# Mutations in a nanobody modelled against an Alcaligenaceae cupin

Target, a cupin from Alcaligenaceae: MTIQKFAQLEVPGLLGEKEVHPGSLGDVKAETRSLDVTIANRPGCETGFWECTPGSFPRTIKSGEIMHILAGAGSFQPEDGDKVNFAAGDTLFFPADTRGLWEIRETVRKLYVMV

Starting nanobody, numbered sequentially: QVQLQESGGGLVQPGGSLTLSCAASGYTPGPDIMGWFRQAPGKENEGVAAIYRRHGFETYADSVKGRFTISRDNAKDTVYLRMNSLKPEDTAIYYCASWDDRRSRSSFYIYWGQGTQVTVSS

Predicted complex (target, then binder):
């Protein structure tokens, strides 16, 4: 087993190929890239890094998620509740079954952990 | 395998209404999200509206809010797009699509319909 280190200046070069988010609304295509990180002996743990260019799309966060915003800015408008604005340095804790609309204004990079 | 079939397109005058249908077959246990995209001549396709089949959450592009309504009939595995106050700018081929809202190690996989033409002109 090996401790995995990801220097943040290097993460953009490690992300996979760009992919248009299928839920992109309007004529602005949000493009995503990700790096999934496998933790030894924890095959059910979904974690890694994700980037998304500006755009708007729906999301349901089924099992819950911890997101630490490493770069960029945007908001999440939950189906029920007030809009949550976020920027680099913020950490978001999403309960299971949170539904809403992502609005990415500046390319976001995040560390995510599904819980 | 999921297969999507659109219907309900046609020619309509400005200010008119149409309802599009998208029937899914092979859908259980298919993806949770169904939506509508459109492609006007010479333009890239754009997302118009989407609905989560299980809980009914709806989203709309700004250009259609207040004019278009997406709805579902899960017993028939069908979604509808009610389009009111149609404008010439709404002229496009409308495609139904379905996908899962997952964070996954693989690429998004989108099932697409064949498209139905909507033409808004005098």
């Amino acid at each position: 087993m090996t401790i995995q280190k990801f220097a943040q200046l290097e993460v953009p070069g490690l992300l996979g190929e760009k992919e248009v988010h299928p839920g992109s609304l309007g004529d602005v295509k949000a493009e995503t890239r990700s790096l999934d990180v496998t933790i030894a002996n924890r095959p059910g743990c979904e974690t890694g890094f994700w980037e998304c260019t500006p755009g708007s799309f729906p999301r349901t966060i089924k099992s819950g998620e911890i997101m630490h915003i490493l770069a960029g800015a945007g908001s999440f408008q939950p189906e029920d509740g007030d809009k949550v604005n976020f920027a680099a340095g913020d950490t978001l804790f999403f309960p299971a079954d949170t539904r809403g609309l992502w609005e990415i204004r500046e390319t976001v990079r995040k560390l995510y952990v599904m819980v | 395998q999921v297969q999507l079939q659109e219907s309900g397109g046609g020619l309509v005058q400005p200010g008119g209404s149409l309802t599009l249908s998208c029937a899914a077959s092979g859908y259980t246990p298919g993806p949770d999200i169904m939506g509508w995209f459109r492609q006007a001549p010479g333009k890239e396709n754009e997302g118009v509206a989407a609905i989560y089949r299980r809980h009914g959450f709806e989203t709309y592009a700004d250009s259609v809010k207040g004019r278009f309504t997406i709805s579902r009939d899960n017993a028939k595995d069908t979604v509808y797009l009610r389009m009111n106050s149609l404008k010439p700018e709404d002229t496009a081929i409308y495609y139904c699509a379905s996908w899962d809202d997952r964070r996954s190690r693989s690429s998004f996989y989108i099932y697409w319909g064949q498209g139905t033409q909507v033409t808004v002109s005098s």

None of these binders was made or assayed, and all structures and binding effects were computed predictions.

## p.Tyr52His, p.Phe57Leu and p.Trp99Leu

Combining p.Tyr52His and p.Phe57Leu in CDR2 with p.Trp99Leu in CDR3 gave a far poorer predicted binder than its parent, the starting nanobody. Binder Tyr52 had contacted target Pro58 and Thr60 and hydrogen-bonded to the backbone of Arg59 and Thr60. Binder Phe57 had rested on target Glu79, Arg99 and Gly100, and binder Trp99 on target Pro22 and Gly23. The design could not be placed reliably, perhaps because three aromatic surfaces shrank together.

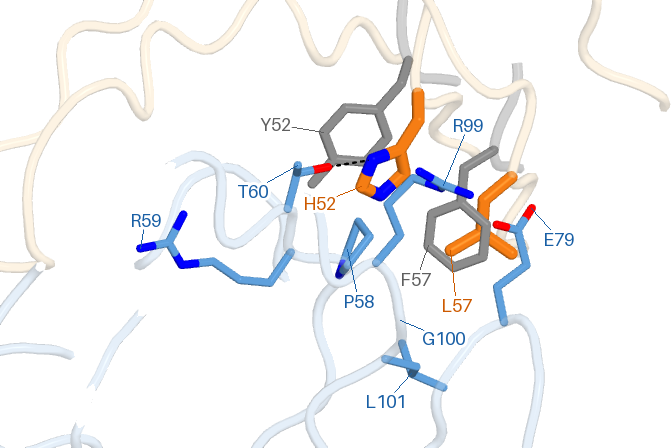
p.Tyr52His and p.Phe57Leu near target Pro58, Thr60 and Glu79, with old side chains gray, new ones orange and target residues blue. In every panel, a dashed line is a polar contact in that particular model; the text counts only contacts that most of the models share.

## p.Phe57His and p.Arg103Val

A large predicted loss followed p.Phe57His with p.Arg103Val. The first made a CDR2 packing ring more polar, and the second shortened a CDR3 side chain that had reached target Tyr112 and Met114. The binding mode became uncertain, and neither mutation could be singled out.

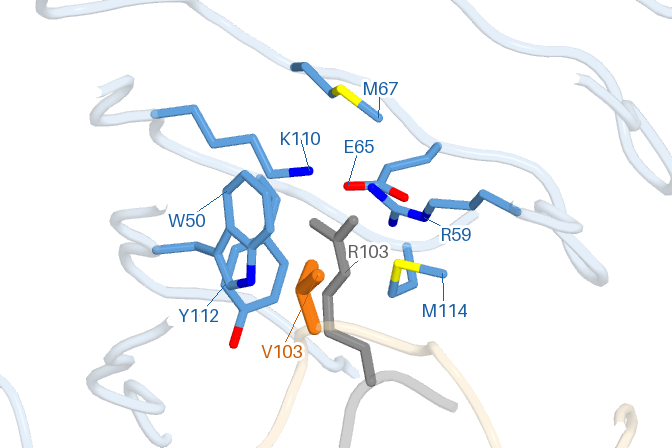
p.Arg103Val near target Trp50, Tyr112 and Met114.

## p.Tyr52Lys and p.Ile110Thr

Together, p.Tyr52Lys and p.Ile110Thr were predicted to destabilize the complex greatly. No dependable pose emerged. Lysine may have been unfavorable beside the positive target Arg59, while threonine offered less nonpolar surface where CDR3 Ile110 had met target Pro22.

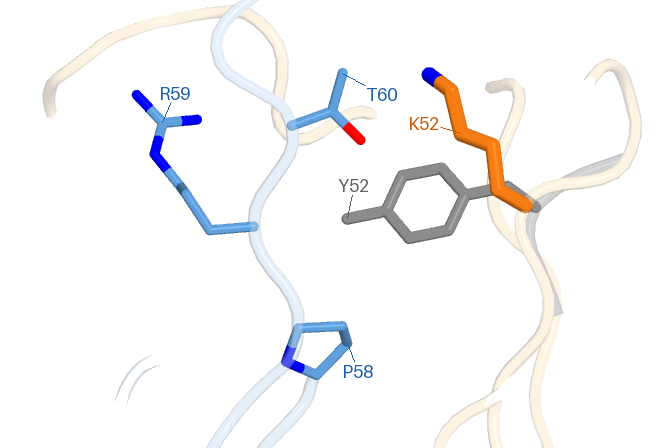
p.Tyr52Lys beside target Pro58, Arg59 and Thr60.

## p.Tyr52Phe

The p.Tyr52Phe design was a better predicted binder and became the parent. Removing the hydroxyl eliminated this residue's hydrogen bonds to the target backbone, and the ring now lay against target Pro58, Arg59 and Arg99. Packing against proline and the long arginine side chains apparently mattered more than those bonds.

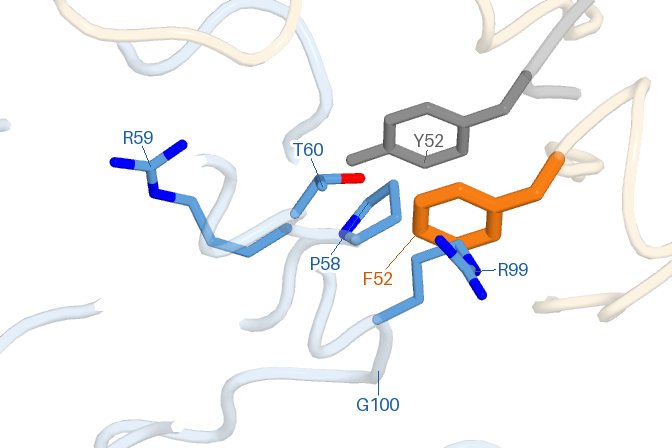
p.Tyr52Phe among target Pro58, Arg59, Thr60 and Arg99.

## p.Phe52Lys and p.His55Gln

Introducing p.Phe52Lys and p.His55Gln caused a large predicted loss. A flexible cation replaced the ring next to two target arginines, and CDR2 lost the histidine that had touched target Glu79 and hydrogen-bonded to Arg99. Charge repulsion was plausible, but the model was too uncertain to show it.

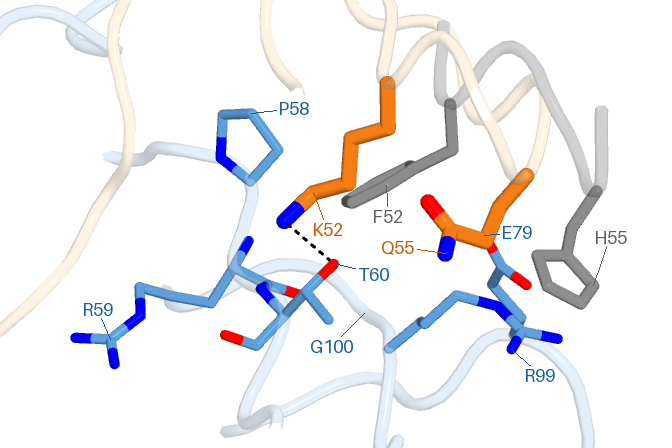
p.Phe52Lys and p.His55Gln near target Arg59, Glu79 and Arg99.

## p.Phe52Asn, p.Arg103Trp and p.Phe108Leu

With p.Phe52Asn, p.Arg103Trp and p.Phe108Leu, the nanobody was a much poorer predicted binder. In the parent's CDR3, Arg103 had contacted target Tyr112, and Phe108 had covered target His21 and Pro22. Altering both while removing the ring at binder position 52 left no reliable pose from which to separate the effects.

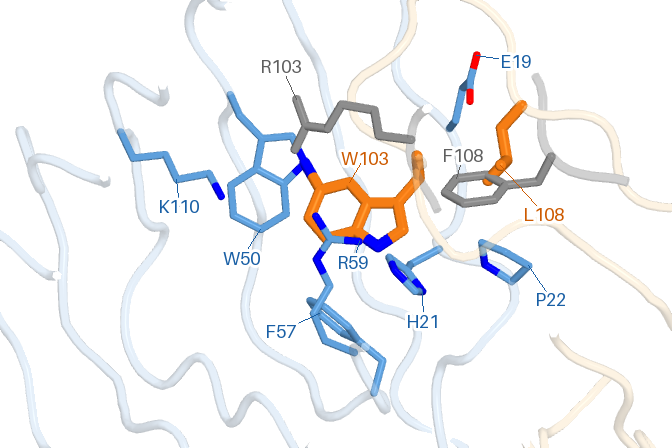
p.Arg103Trp and p.Phe108Leu near target His21, Pro22 and Trp50.

## p.Thr59Phe

On its own, p.Thr59Phe was predicted to destabilize the complex. The CDR2 threonine had touched target Leu101, whereas phenylalanine also reached Pro58 and Gly100. However, binder Ile33 lost contact with target Pro58, and framework Gly47 lost its backbone hydrogen bond to target Ser24. The added bulk may have displaced neighboring parts of the interface.

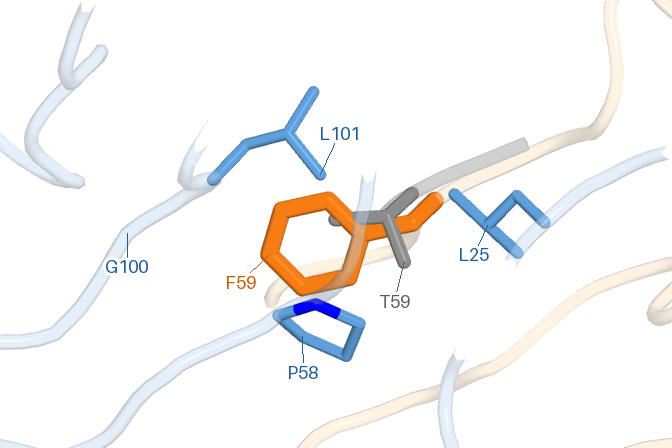
p.Thr59Phe near target Leu25, Pro58, Gly100 and Leu101.

## p.Phe52Leu

The p.Phe52Leu mutation produced a predicted loss. Leucine retained target Pro58 and Arg99 and exchanged Arg59 for Glu79, Gly100 and Leu101, while framework contacts with target Ser24, Gly26 and Lys29 were lost. A flat ring seemed to seat the nanobody better than a branched side chain, despite leucine's wider set of partners.

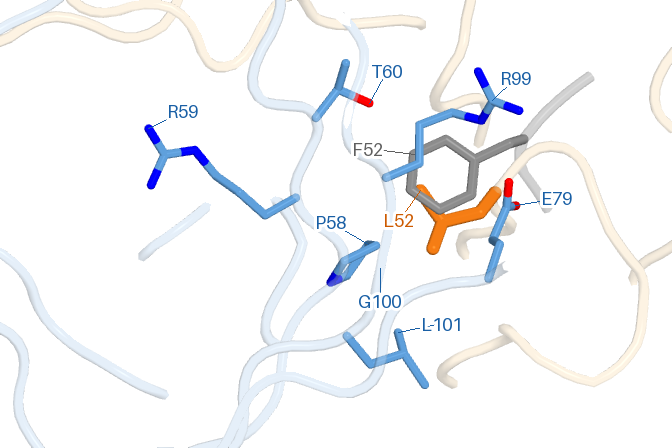
p.Phe52Leu among target Pro58, Arg59, Arg99 and Leu101.

## p.His55Gln, p.Phe57Lys and p.Phe108Trp

The design carrying p.His55Gln, p.Phe57Lys and p.Phe108Trp was a far poorer predicted binder. Both CDR2 residues still touched target Glu79, but position 55 lost its hydrogen bond to target Arg99 and position 57 left target Gly100. Binder Trp108 preserved the earlier packing and added a hydrogen bond to target Glu19. The contacts thus pointed toward CDR2, although no mutation was isolated.

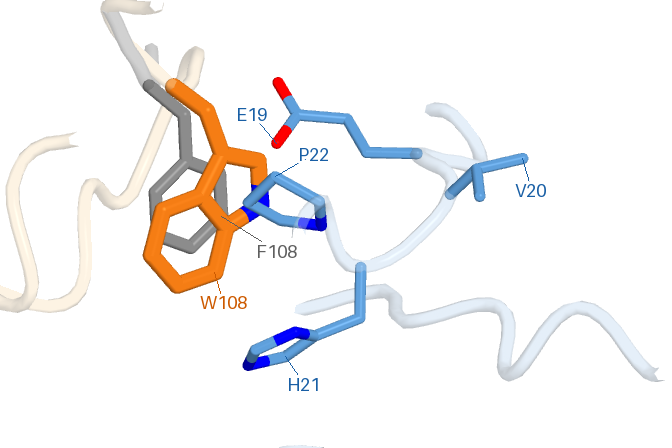
p.Phe108Trp beside target Glu19, His21 and Pro22.

## p.Phe57Ile, p.Asp101Thr and p.Phe108Tyr

Strong destabilization was predicted for p.Phe57Ile, p.Asp101Thr and p.Phe108Tyr. They removed a ring from beside target Gly100, replaced a CDR3 carboxylate bonded to the backbone of target Thr60, and added a hydroxyl to the ring near target Pro22. The new contacts could not be established with confidence.

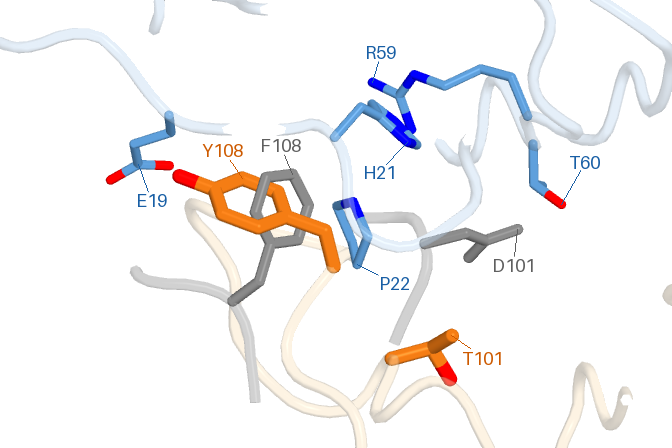
p.Phe108Tyr and p.Asp101Thr, overlaid on the parent's pose, near target His21, Pro22, Arg59 and Thr60.

## p.His55Ser and p.Arg102Leu

Pairing p.His55Ser with p.Arg102Leu yielded a predicted gain, and both were carried forward. Binder Ser55 hydrogen-bonded to target Glu79, whereas histidine had bonded to Arg99, which now formed a salt bridge with binder Asp32. CDR3 position 102 had no persistent target contact before or after. A small hydroxyl donor plausibly suited the target carboxylate, but an indirect contribution from leucine remained possible.

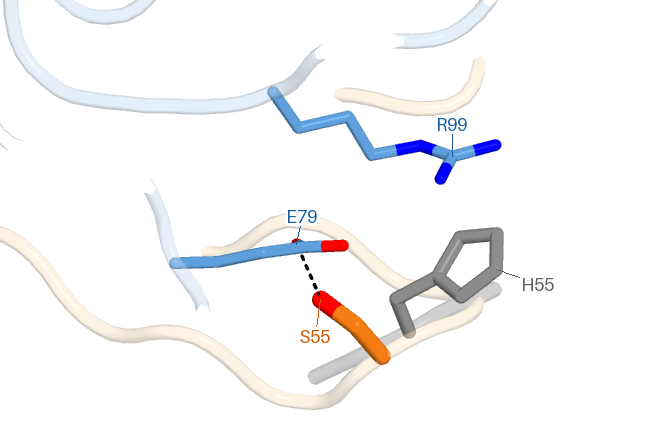
p.His55Ser beside target Glu79 and Arg99.

## p.Phe57Trp

Predicted binding was essentially unchanged by p.Phe57Trp, so the parent was retained. The larger ring kept target Glu79 and Gly100 and added Gln77 and Leu101. Changes elsewhere may have offset this, since binder Arg105 lost a salt bridge to target Glu46 and binder Arg103 approached the like-charged target Arg59.

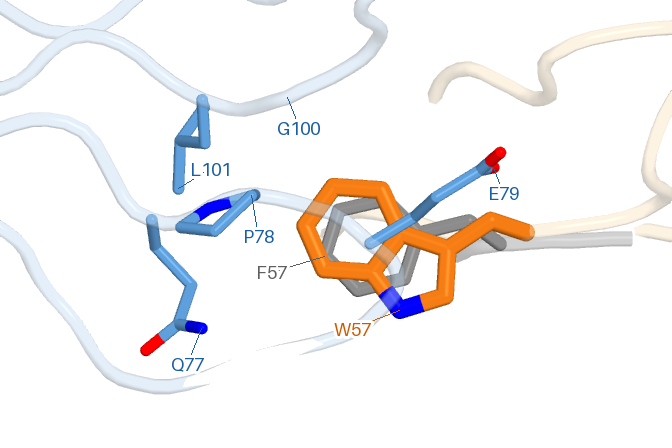
p.Phe57Trp near target Gln77, Glu79, Gly100 and Leu101.

## p.Asp32Lys and p.Thr59Phe

For p.Asp32Lys with p.Thr59Phe, the predicted loss was large. Reversing the CDR1 charge removed the salt bridge to target Arg99, and lysine found no lasting partner. Binder Phe59 again reached target Pro58 and Gly100, while binder Phe57 lost the latter contact. Both mutations may have contributed, as p.Thr59Phe alone had been unfavorable in an earlier parent.

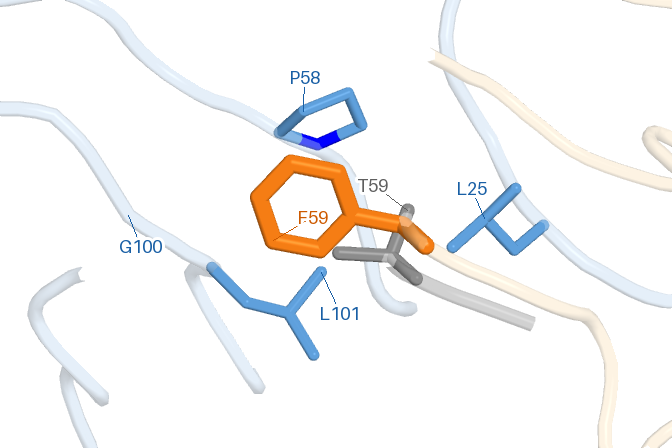
p.Thr59Phe beside target Pro58, Gly100 and Leu101.

## p.Asp32Trp

The p.Asp32Trp design was a poorer predicted binder. Tryptophan could not reproduce the salt bridge to target Arg99 and made no consistent contact of its own. In this parent, negative charge appeared more useful here than a large surface.

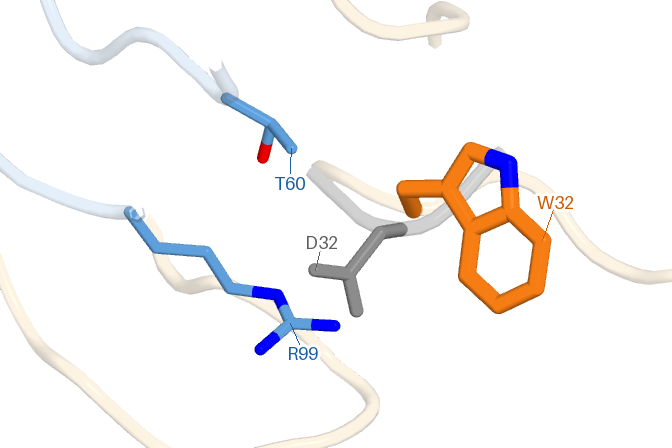
p.Asp32Trp near target Thr60 and Arg99.

## p.Arg105Gln, p.Ser107Leu and p.Phe108Pro

The CDR3 mutations p.Arg105Gln, p.Ser107Leu and p.Phe108Pro were predicted to stabilize the complex greatly, and this design became the parent. Binder Arg105 had formed salt bridges with target Asp36 and Glu46. Glutamine, whose amide can both donate and accept hydrogen bonds, instead bonded to target Glu65 and Lys110 and lay against Tyr112.

Binder Ser107 had only grazed target Glu19, whereas leucine covered Glu19, His21 and Pro22. Binder Phe108 had by then lost steady contact, but proline met target His21 and Pro22 and may have stiffened the loop. Binder Asp101 also regained its bond to the backbone of target Thr60, although binder Asp32 and Asp100 lost their salt bridges. The gain could be assigned only to the mutations together.

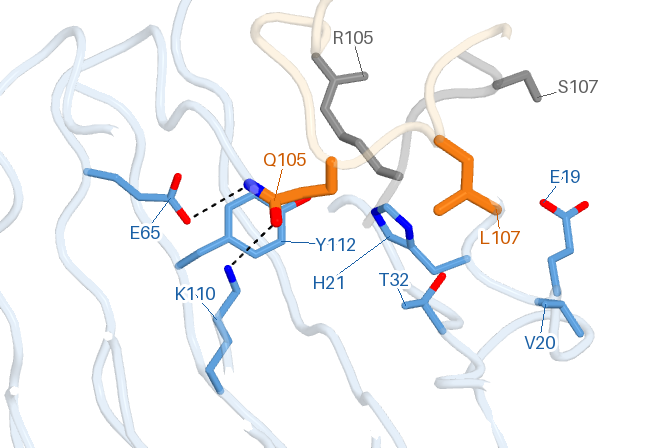
p.Arg105Gln and p.Ser107Leu near target Glu19, His21, Glu65, Lys110 and Tyr112.

## p.Asp101Val

A predicted loss resulted from p.Asp101Val. The aspartate had formed a salt bridge with target Arg59, a hydrogen bond to the backbone of target Thr60 and, through its own backbone, another to target Lys62. Valine merely brushed Thr60 and Lys62, suggesting that nonpolar contact could not replace this polar network.

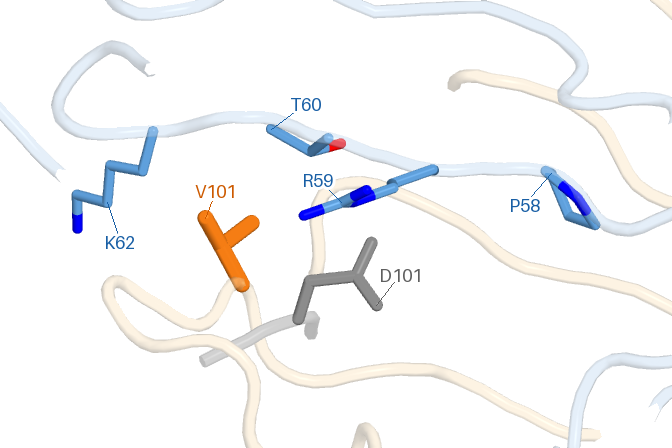
p.Asp101Val beside target Arg59, Thr60 and Lys62.

## p.Trp99Ser, p.Arg103His and p.Ile110Trp

Adding p.Trp99Ser, p.Arg103His and p.Ile110Trp made a much poorer predicted binder. Binder Trp99 had spanned target Gly23 and Pro58, while binder Arg103 had formed a salt bridge with target Glu46 and a hydrogen bond with Ser63. Neither shorter replacement maintained a target contact. Binder Trp110 reached target Gly23 as well as Pro22, which apparently did not compensate.

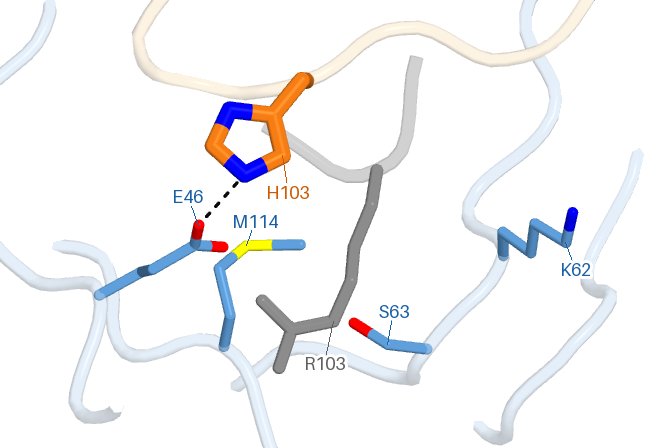
p.Arg103His near target Glu46, Lys62 and Ser63.

## Final design and predicted preferences of the target

The best design carried p.Tyr52Phe, p.His55Ser, p.Arg102Leu, p.Arg105Gln, p.Ser107Leu and p.Phe108Pro. It was a far better predicted binder than the starting nanobody, with a confidently modelled interface.

Final sequence: QVQLQESGGGLVQPGGSLTLSCAASGYTPGPDIMGWFRQAPGKENEGVAAIFRRSGFETYADSVKGRFTISRDNAKDTVYLRMNSLKPEDTAIYYCASWDDLRSQSLPYIYWGQGTQVTVSS

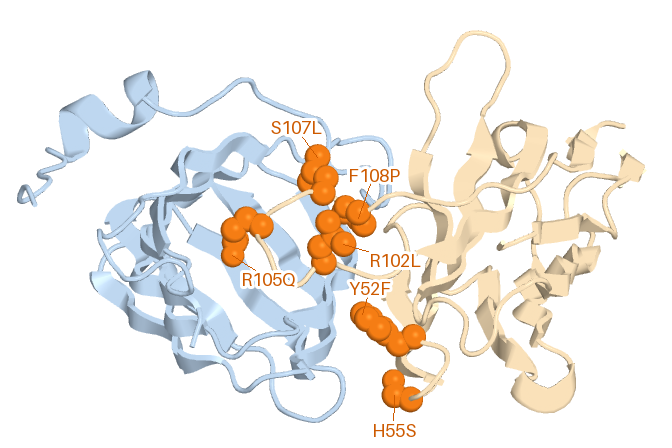
The final complex, with the target pale blue, the binder pale orange and side chains that differ from the start as orange spheres.

In CDR2, the predictions favored phenylalanine at position 52 against target Pro58, Arg59 and Arg99, phenylalanine or tryptophan at 57 over target Glu79 and Gly100, and compact threonine at 59. Serine at 55, introduced as one of a pair, supplied a hydrogen bond to target Glu79.

In CDR3, the favored combination placed nonpolar Trp99, Leu107, Pro108 and Ile110 against the target loop from Glu19 to Gly23, while framework residues 45 to 47 held its continuation. Polar partners met the charged sites: binder Asp101 faced target Arg59, binder Arg103 faced target Glu46, and binder Gln105 linked target Glu65 and Lys110.

Individually, the predictions disfavored leucine at binder position 52, phenylalanine at 59, tryptophan at 32 and valine at 101. Every combination that put a polar residue at 52, or a smaller or charged one at 57 or 99, gave a large predicted loss. Extra local contacts from a larger ring were not enough to improve predicted binding when established contacts elsewhere were lost.